Fitting an antibody to a Francisella ApeI dehydratase-like protein

A surface that mixes isoleucines with amides and carboxylates poses a double problem: a binder must cover the hydrocarbon while replacing the hydrogen bonds that polar groups lose when water leaves. The site on this target, an ApeI dehydratase-like domain-containing protein from Francisella, was such a surface. All structures and outcomes here were computed, and no affinity was measured.

Target sequence: MNKHLKINNIQNIDDCCVLVSAQVLHECDFFKGHFQERAILPGIAQVDFVINLASQIFGINKLSFGNIPQVKFKKVILPNDDIEIKITNNNNTITFEISVNNQVASQGKIKYE

Starting antibody Fv: VH: QVQLQESGPGLVKPSETLSLTCTVSGFSLRYYGNHWVRQAPGKGLEWLGVIISPRLSFYNTPFTSRLTISVDTSKNQFSLKLSSVTAADTAVYYCARERHLAFAHWGQGTLVTVSS VL: EIVLTQSPDFQSVTPKEKVTITCRASQSVSTLLHWYQQKPDQSPKLLIKHASTLLSGIPSRFSGSGSGTDFTLTINSLEAEDAATYYCQQSREYQLTFGQGTKLEIK

Structure prediction before any mutation:
Amino acid sequence: MNKHLKINNIQNIDDCCVLVSAQVLHECDFFKGHFQERAILPGIAQVDFVINLASQIFGINKLSFGNIPQVKFKKVILPNDDIEIKITNNNNTITFEISVNNQVASQGKIKYE
Amino acid sequence: QVQLQESGPGLVKPSETLSLTCTVSGFSLRYYGNHWVRQAPGKGLEWLGVIISPRLSFYNTPFTSRLTISVDTSKNQFSLKLSSVTAADTAVYYCARERHLAFAHWGQGTLVTVSS
Amino acid sequence: EIVLTQSPDFQSVTPKEKVTITCRASQSVSTLLHWYQQKPDQSPKLLIKHASTLLSGIPSRFSGSGSGTDFTLTINSLEAEDAATYYCQQSREYQLTFGQGTKLEIK
């Protein structure tokens, strides 16, 4: 987590929903082995960020995330981008939306248990 | 039933580190925000920080360089360390449990005086 | 930082009168605003959470209202035991803040 994202703030929307403000660090291991001017944040890294944040914030066991049902990727995320991650925990399902510059970059649902 | 209790030295010398422990019972530290709040004599309440998980904490901005909050779930304890204290850090220190985003349970408070 | 400004700072009140305390936030906190009562030498006590939800065991003469930036704590028919300092607190983000407090005294 600390090697990948700098967490700037967590806003509480309600008991089940948070908005996390973060910066994707260029030192992130997911960029290694790529040319820096062409590196993009892989989709699997975005899902990993959501699972780790949900586990910490909502107290969910990371091993409970055995299903990856649907994720849509709409916009690339680059090194040093500022992102907003909206995470909703409801009915054993994490719903997420990651935005860059107020535009949705990815969204999806991850069931756990 | 939920209980929180602060413990630690009541007197701390200037420039040293203030160290307090909150011992909890009746709930698991794992699933709730655990906060420190202080109140200087005759003054209002001042939020210091929260630990949400062992690796996720937030501190009130003026304290970010001096304050550490940590948790030991095996002992049902969370702790505060405030370095480089001055007389301005003299206060009653409270630990508080967040539930549904509000502080429903508070410790009784412990006075810490910073004096030579 | 979200600044909470309470009004008044101090009020001397006759028993059985209605008391109104306001809390104004420098930016919207939605309904994530809570009220506490603190008597001398005691820990704060949560009265109202989420702007208007009265905690179990709190007398029904206490009520809260508001959303966004403007919030009110109301005590209908003040009792002598209500002499205390009252604080609002926002939990919109984890830079939590309290209002400066409102001290109520009995005439």

The prefixes H: and L: mark the antibody's heavy and light chains, and unprefixed residues belong to the target. Numbering is sequential along each chain.

In the starting model, CDR-H2 lay against I7, I10 and the helical residue Q56, while CDR-H1 touched G59. CDR-H3 reached N12 and D15, and CDR-L3 met the strand carrying I10 and N12. Each candidate was built on and compared with the baseline, the best design so far.

Candidate 1 combined H:S53R/H:F58Y in CDR-H2. The serine had hydrogen-bonded to Q56, and the phenylalanine had covered I7 and I10. Predicted binding was reduced. The complex could not be modelled reliably, so contacts offered no explanation and neither mutation could be singled out.

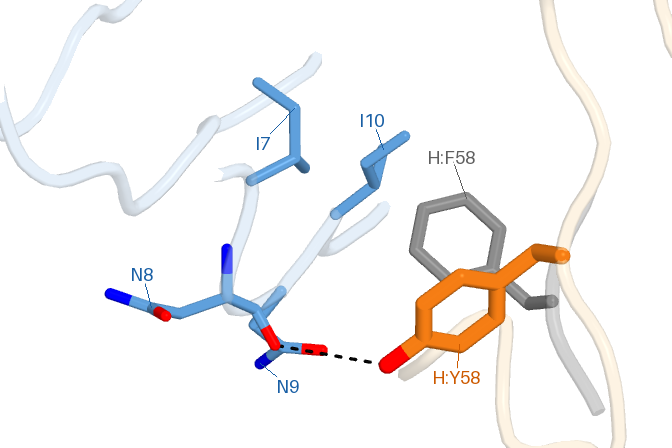
H:F58Y with target I7, N8, N9 and I10; close-ups show the old side chain gray, the new one orange and target residues blue. Here and below, any dashes link polar atoms that lie close in one sampled model; the text follows the consensus of the predictions, so the two can differ.

Candidate 2 carried H:Y32R, replacing a CDR-H1 tyrosine with no consistent target contact. It came out far ahead in the prediction and became the baseline. The arginine hydrogen-bonded to N12 and the backbone of D15 and lay against I57, while neighboring H:Y31 gained contact with target F58. A long, flexible side chain tipped with donors probably reached acceptors that the tyrosine could not, and its charge may have suited the nearby aspartates.

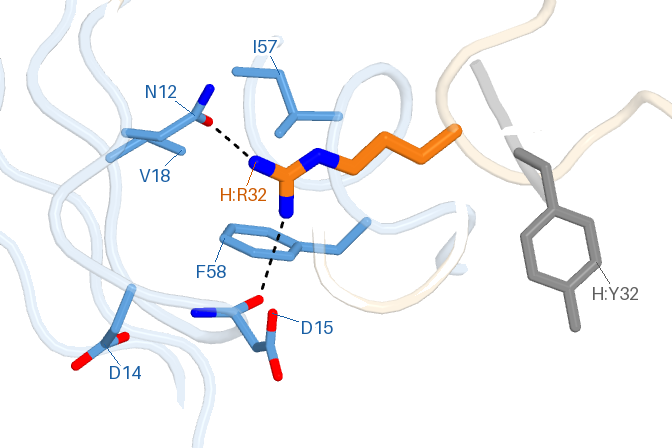
H:Y32R with target N12, D14, D15, V18, I57 and F58.

Candidate 3 reversed a CDR-H2 charge with H:R55D, where arginine had rested against N2. The predicted effect was positive, and the mutation was kept. The aspartate formed a hydrogen bond with Q56 instead. Pairing a carboxylate with the glutamine amide was plausibly worth more than touching the target's N-terminal loop.

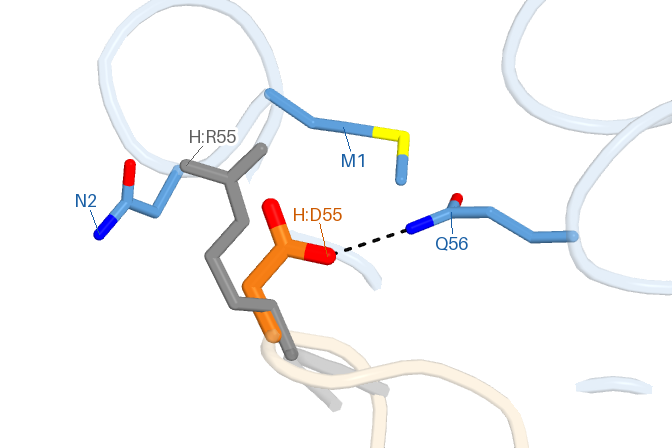
H:R55D with target M1, N2 and Q56.

Candidate 4 introduced L:R92Y in CDR-L3, where the arginine residue had hydrogen-bonded to the backbone of N12. It came out behind in the prediction. Tyrosine kept the bond between main chains, lost the additional bond to N12, and both touched and hydrogen-bonded to Q11. The rigid ring may have fitted awkwardly beside the strand, although the contacts did not clearly explain the decline.

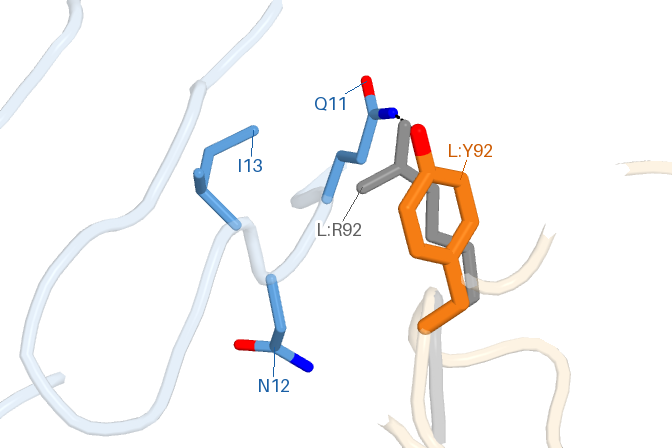
L:R92Y with target Q11, N12 and I13.

Candidate 5 was H:R30V, at a CDR-H1 position whose main chain had bonded to that of G59. Predicted binding was essentially unchanged, and the baseline stood. Valine made no lasting contact, while H:F58 gained one with N9. The bond to G59 was apparently either minor or compensated.

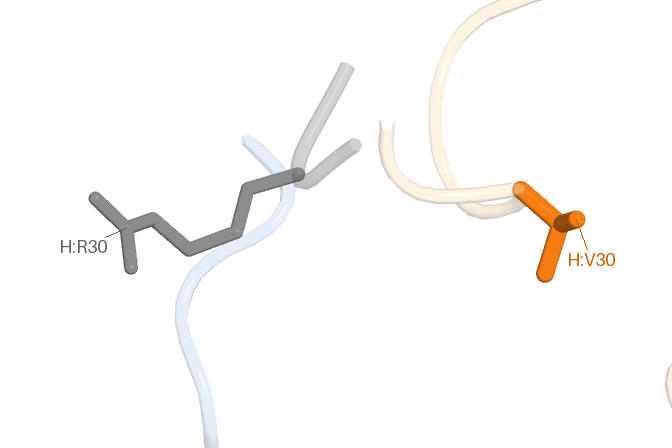
H:R30V, with the old binder superimposed on the new pose and no target residue near enough to draw.

Candidate 6 joined H:L101V/L:E93Y. The CDR-H3 leucine had leaned on N12, and the CDR-L3 glutamate had hydrogen-bonded to N9. The predicted effect was strongly negative. Valine still touched N12, whereas tyrosine lay against Q11 without the bond to N9. Poorer packing by the shorter valine, the bulk of the tyrosine, or both could have been responsible.

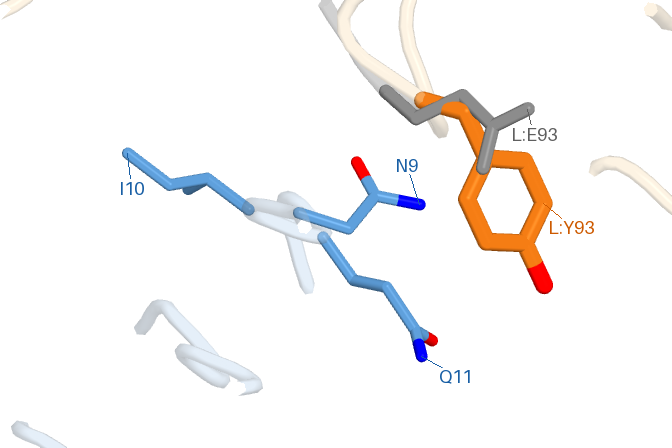
L:E93Y with target N9, I10 and Q11.

Candidate 7 paired H:S53L/L:S91R. The heavy-chain serine had touched and hydrogen-bonded to Q56, and the CDR-L3 serine had bonded to N12 through its backbone. Predicted binding was greatly reduced. Both replacements made main-chain bonds to those same partners, but H:H100 lost its packing against D15, while L:Y94 gained contact with N12. Larger side chains may have crowded the interface, though their separate effects remained unknown.

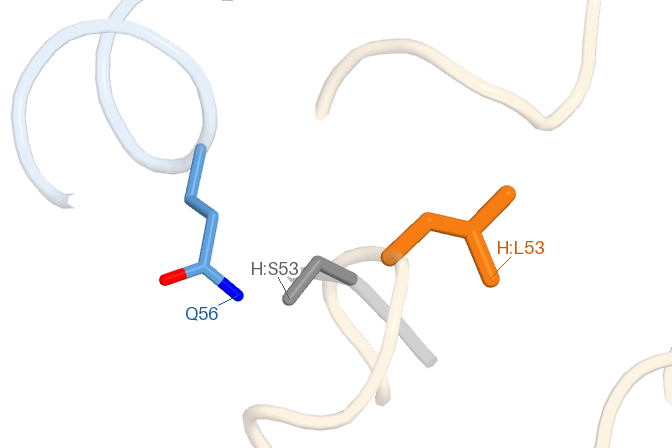
H:S53L with target Q56.

Candidate 8 combined H:Y31G/L:E93I. In the baseline, the CDR-H1 tyrosine no longer held a persistent contact, and the glutamate hydrogen-bonded to N9. The pair came out ahead in the prediction, and both were carried forward. Glycine only grazed Q56 through G59, and isoleucine settled against N9. H:R32 gained a main-chain bond to the backbone of I57, and H:F58 gained contact with I7 and N9. Glycine may have let its loop fit the helix better, and β-branched isoleucine may have suited an extended backbone, but neither was tested alone.

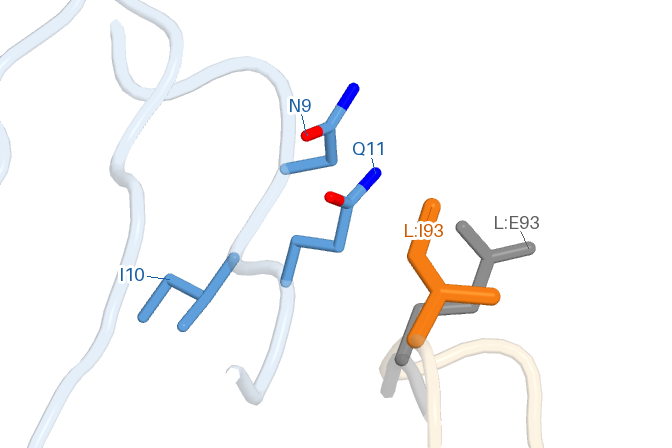
L:E93I with target N9, I10 and Q11.

Candidate 9 made the mutation H:S57T, at a CDR-H2 serine with no regular target partner. The predicted effect was neutral, so serine stayed. Threonine also found no partner, suggesting that its extra methyl lay outside the interface. The hydrogen bond from L:Y94 to N12 disappeared at no evident cost.

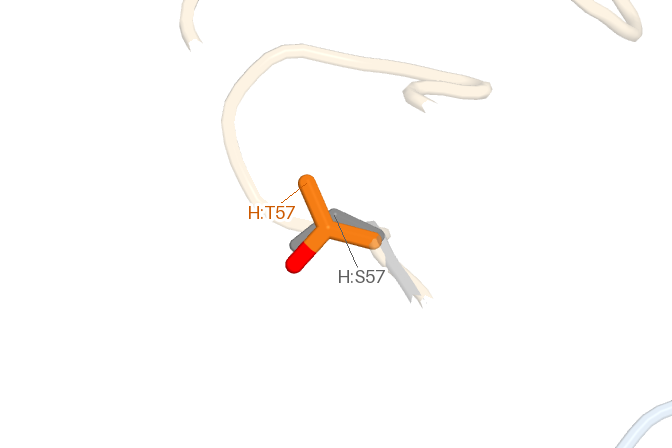
H:S57T, with no target residue near enough to draw.

Candidate 10, H:D55E, lengthened the acidic side chain that had hydrogen-bonded to Q56. Predicted binding was about the same, and aspartate was retained. Glutamate merely brushed N2 and Q56. Since the bond seemed dispensable, the earlier gain from H:R55D may have owed more to removing arginine or introducing negative charge.

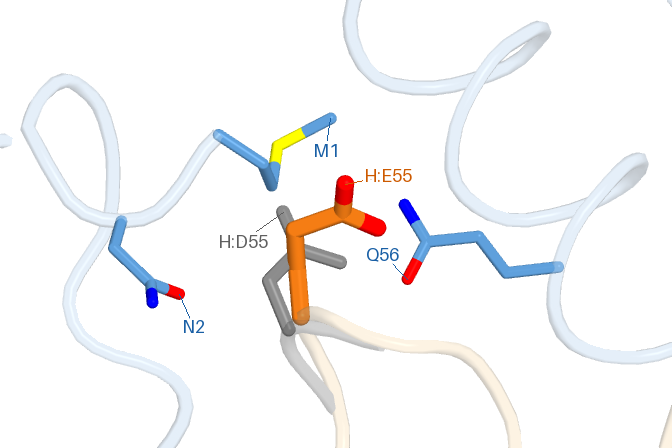
H:D55E with target M1, N2 and Q56.

Candidate 11 carried L:R92G. The arginine had by then been lying against Q11 as well as bonding to the backbone of N12. The candidate came out level in the prediction and was not adopted. Glycine preserved the main-chain bond, L:I93 picked up contact with Q11, and L:Y94 lost its bond to N12. This position appeared to work mainly through its backbone.

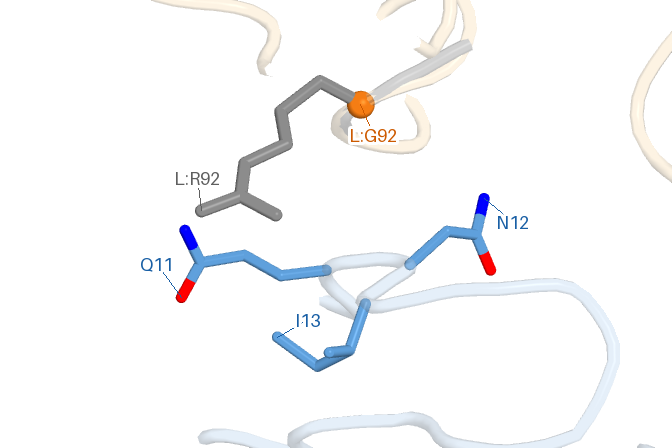
L:R92G with target Q11, N12 and I13.

Candidate 12 joined H:R32K/H:I52P. The arginine had engaged N12, D15 and I57, while the CDR-H2 isoleucine had only skimmed I10, Q56 and I57. The predicted effect was negative. Lysine kept the I57 contacts but lost the bonds to N12 and D15, and proline just grazed Q56. H:F58 also withdrew from N9, and L:Y94 from N12. Lysine's amine probably could not bridge acceptors as guanidinium had, although proline could equally have disturbed CDR-H2.

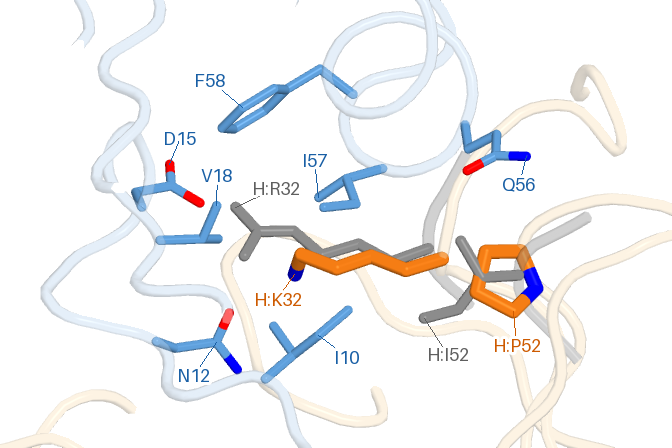
H:R32K/H:I52P with target I10, N12, D15, V18, Q56, I57 and F58.

Candidate 13 was H:R30S, replacing an arginine that had rested on G59. Predicted binding was effectively unchanged, leaving the baseline in place. Serine scarcely reached G59, and L:Y94 again lost its bond to N12. As with valine, the result suggested that this side chain mattered little.

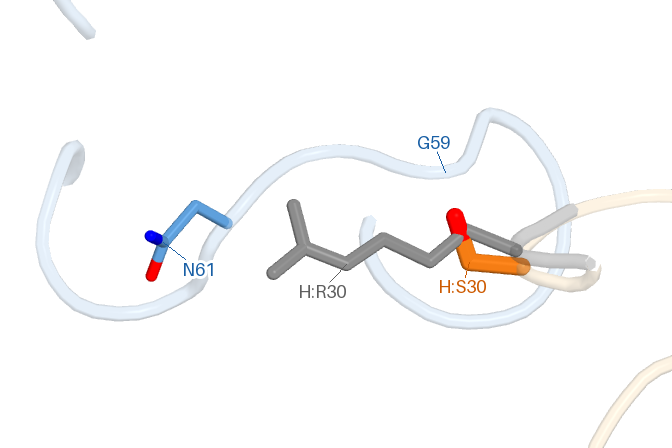
H:R30S with target G59 and N61.

Candidate 14 introduced L:R92S in place of the arginine that had touched Q11 and bonded to N12. Its predicted effect was neutral, and arginine remained. Serine held only the main-chain bond to N12, which apparently sufficed.

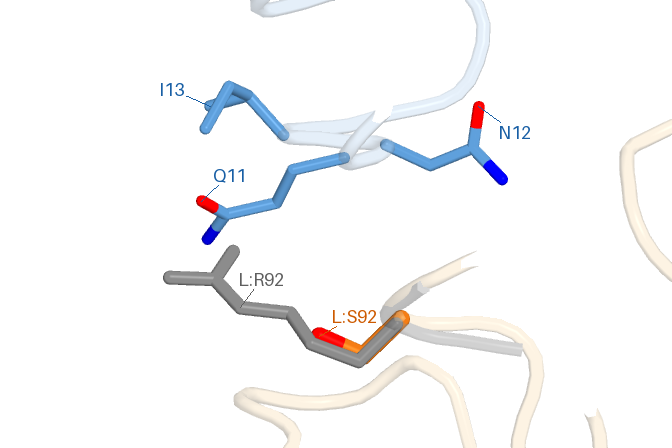
L:R92S with target Q11, N12 and I13.

Candidate 15, L:R92V, replaced the same arginine beside Q11 and N12. It came out even with the baseline in the prediction and was not kept. Valine retained both the Q11 contact and the main-chain bond. With glycine, serine and valine all tolerated, the penalty for tyrosine seemed to reflect its ring rather than the loss of charge.

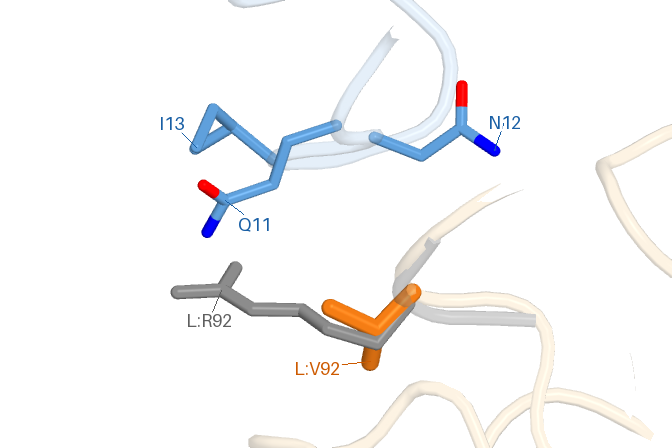
L:R92V with target Q11, N12 and I13.

Candidate 16 carried L:Y94R. This CDR-L3 tyrosine had paired its backbone with that of I10, lain against I10 and N12, and hydrogen-bonded to N12. It came out far behind in the prediction. Arginine kept the I10 contacts but left N12. Elsewhere, H:R32 lost its bond to N12 and its packing against I57, and H:F58 lost contact with N9. Because the tyrosine's bond to N12 had vanished harmlessly before, the likelier causes were loss of the ring or a new positive charge unsettling H:R32.

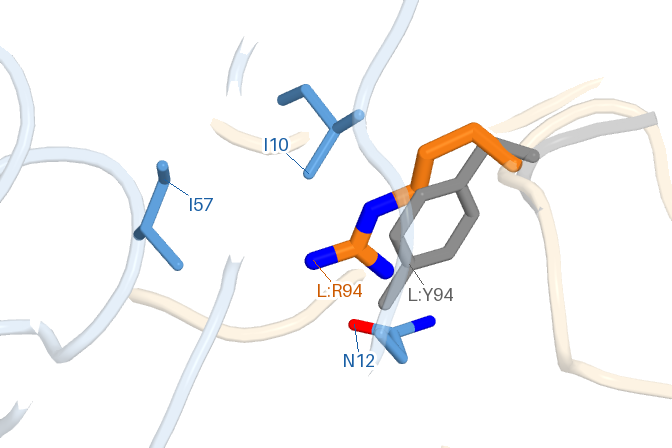
L:Y94R with target I10, N12 and I57.

The best design overall was candidate 8, carrying H:Y31G/H:Y32R/H:R55D/L:E93I. It came out far ahead of the start in the prediction, and its interface was modelled with confidence.

Final sequence: VH: QVQLQESGPGLVKPSETLSLTCTVSGFSLRGRGNHWVRQAPGKGLEWLGVIISPDLSFYNTPFTSRLTISVDTSKNQFSLKLSSVTAADTAVYYCARERHLAFAHWGQGTLVTVSS VL: EIVLTQSPDFQSVTPKEKVTITCRASQSVSTLLHWYQQKPDQSPKLLIKHASTLLSGIPSRFSGSGSGTDFTLTINSLEAEDAATYYCQQSRIYQLTFGQGTKLEIK

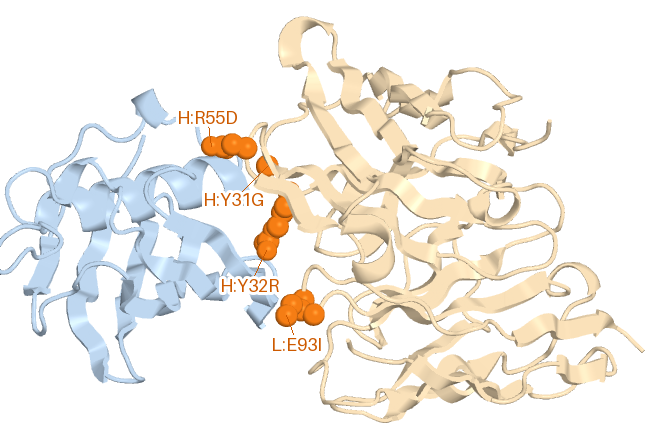
The whole final complex, with the target pale blue, the binder pale orange and side chains that differ from the start as orange spheres.

The predictions favored a binder that surrounded N12 and linked its strand to the helix bearing Q56 and I57. The clearest preferences were arginine at H:32, bridging N12, D15 and I57, and tyrosine at L:94, covering I10 and N12. Either acidic residue suited H:55, and glycine at H:31 with isoleucine at L:93 was favored as a pair. L:92 contributed mainly its backbone, while H:30 and H:57 tolerated the changes tried. In the final model, hydrophobic H:L56 and H:F58 covered the patch around I7 and I10, and H:H100 and H:L101 met D15, though none was tested individually.

The predictions argued against arginine at H:55 or L:94 and tyrosine at L:92. With less certainty, because the mutations came in pairs, they also favored keeping H:S53 and L:S91 small, leaving H:F58 and H:L101 intact, and avoiding lysine at H:32, proline at H:52 and tyrosine at L:93.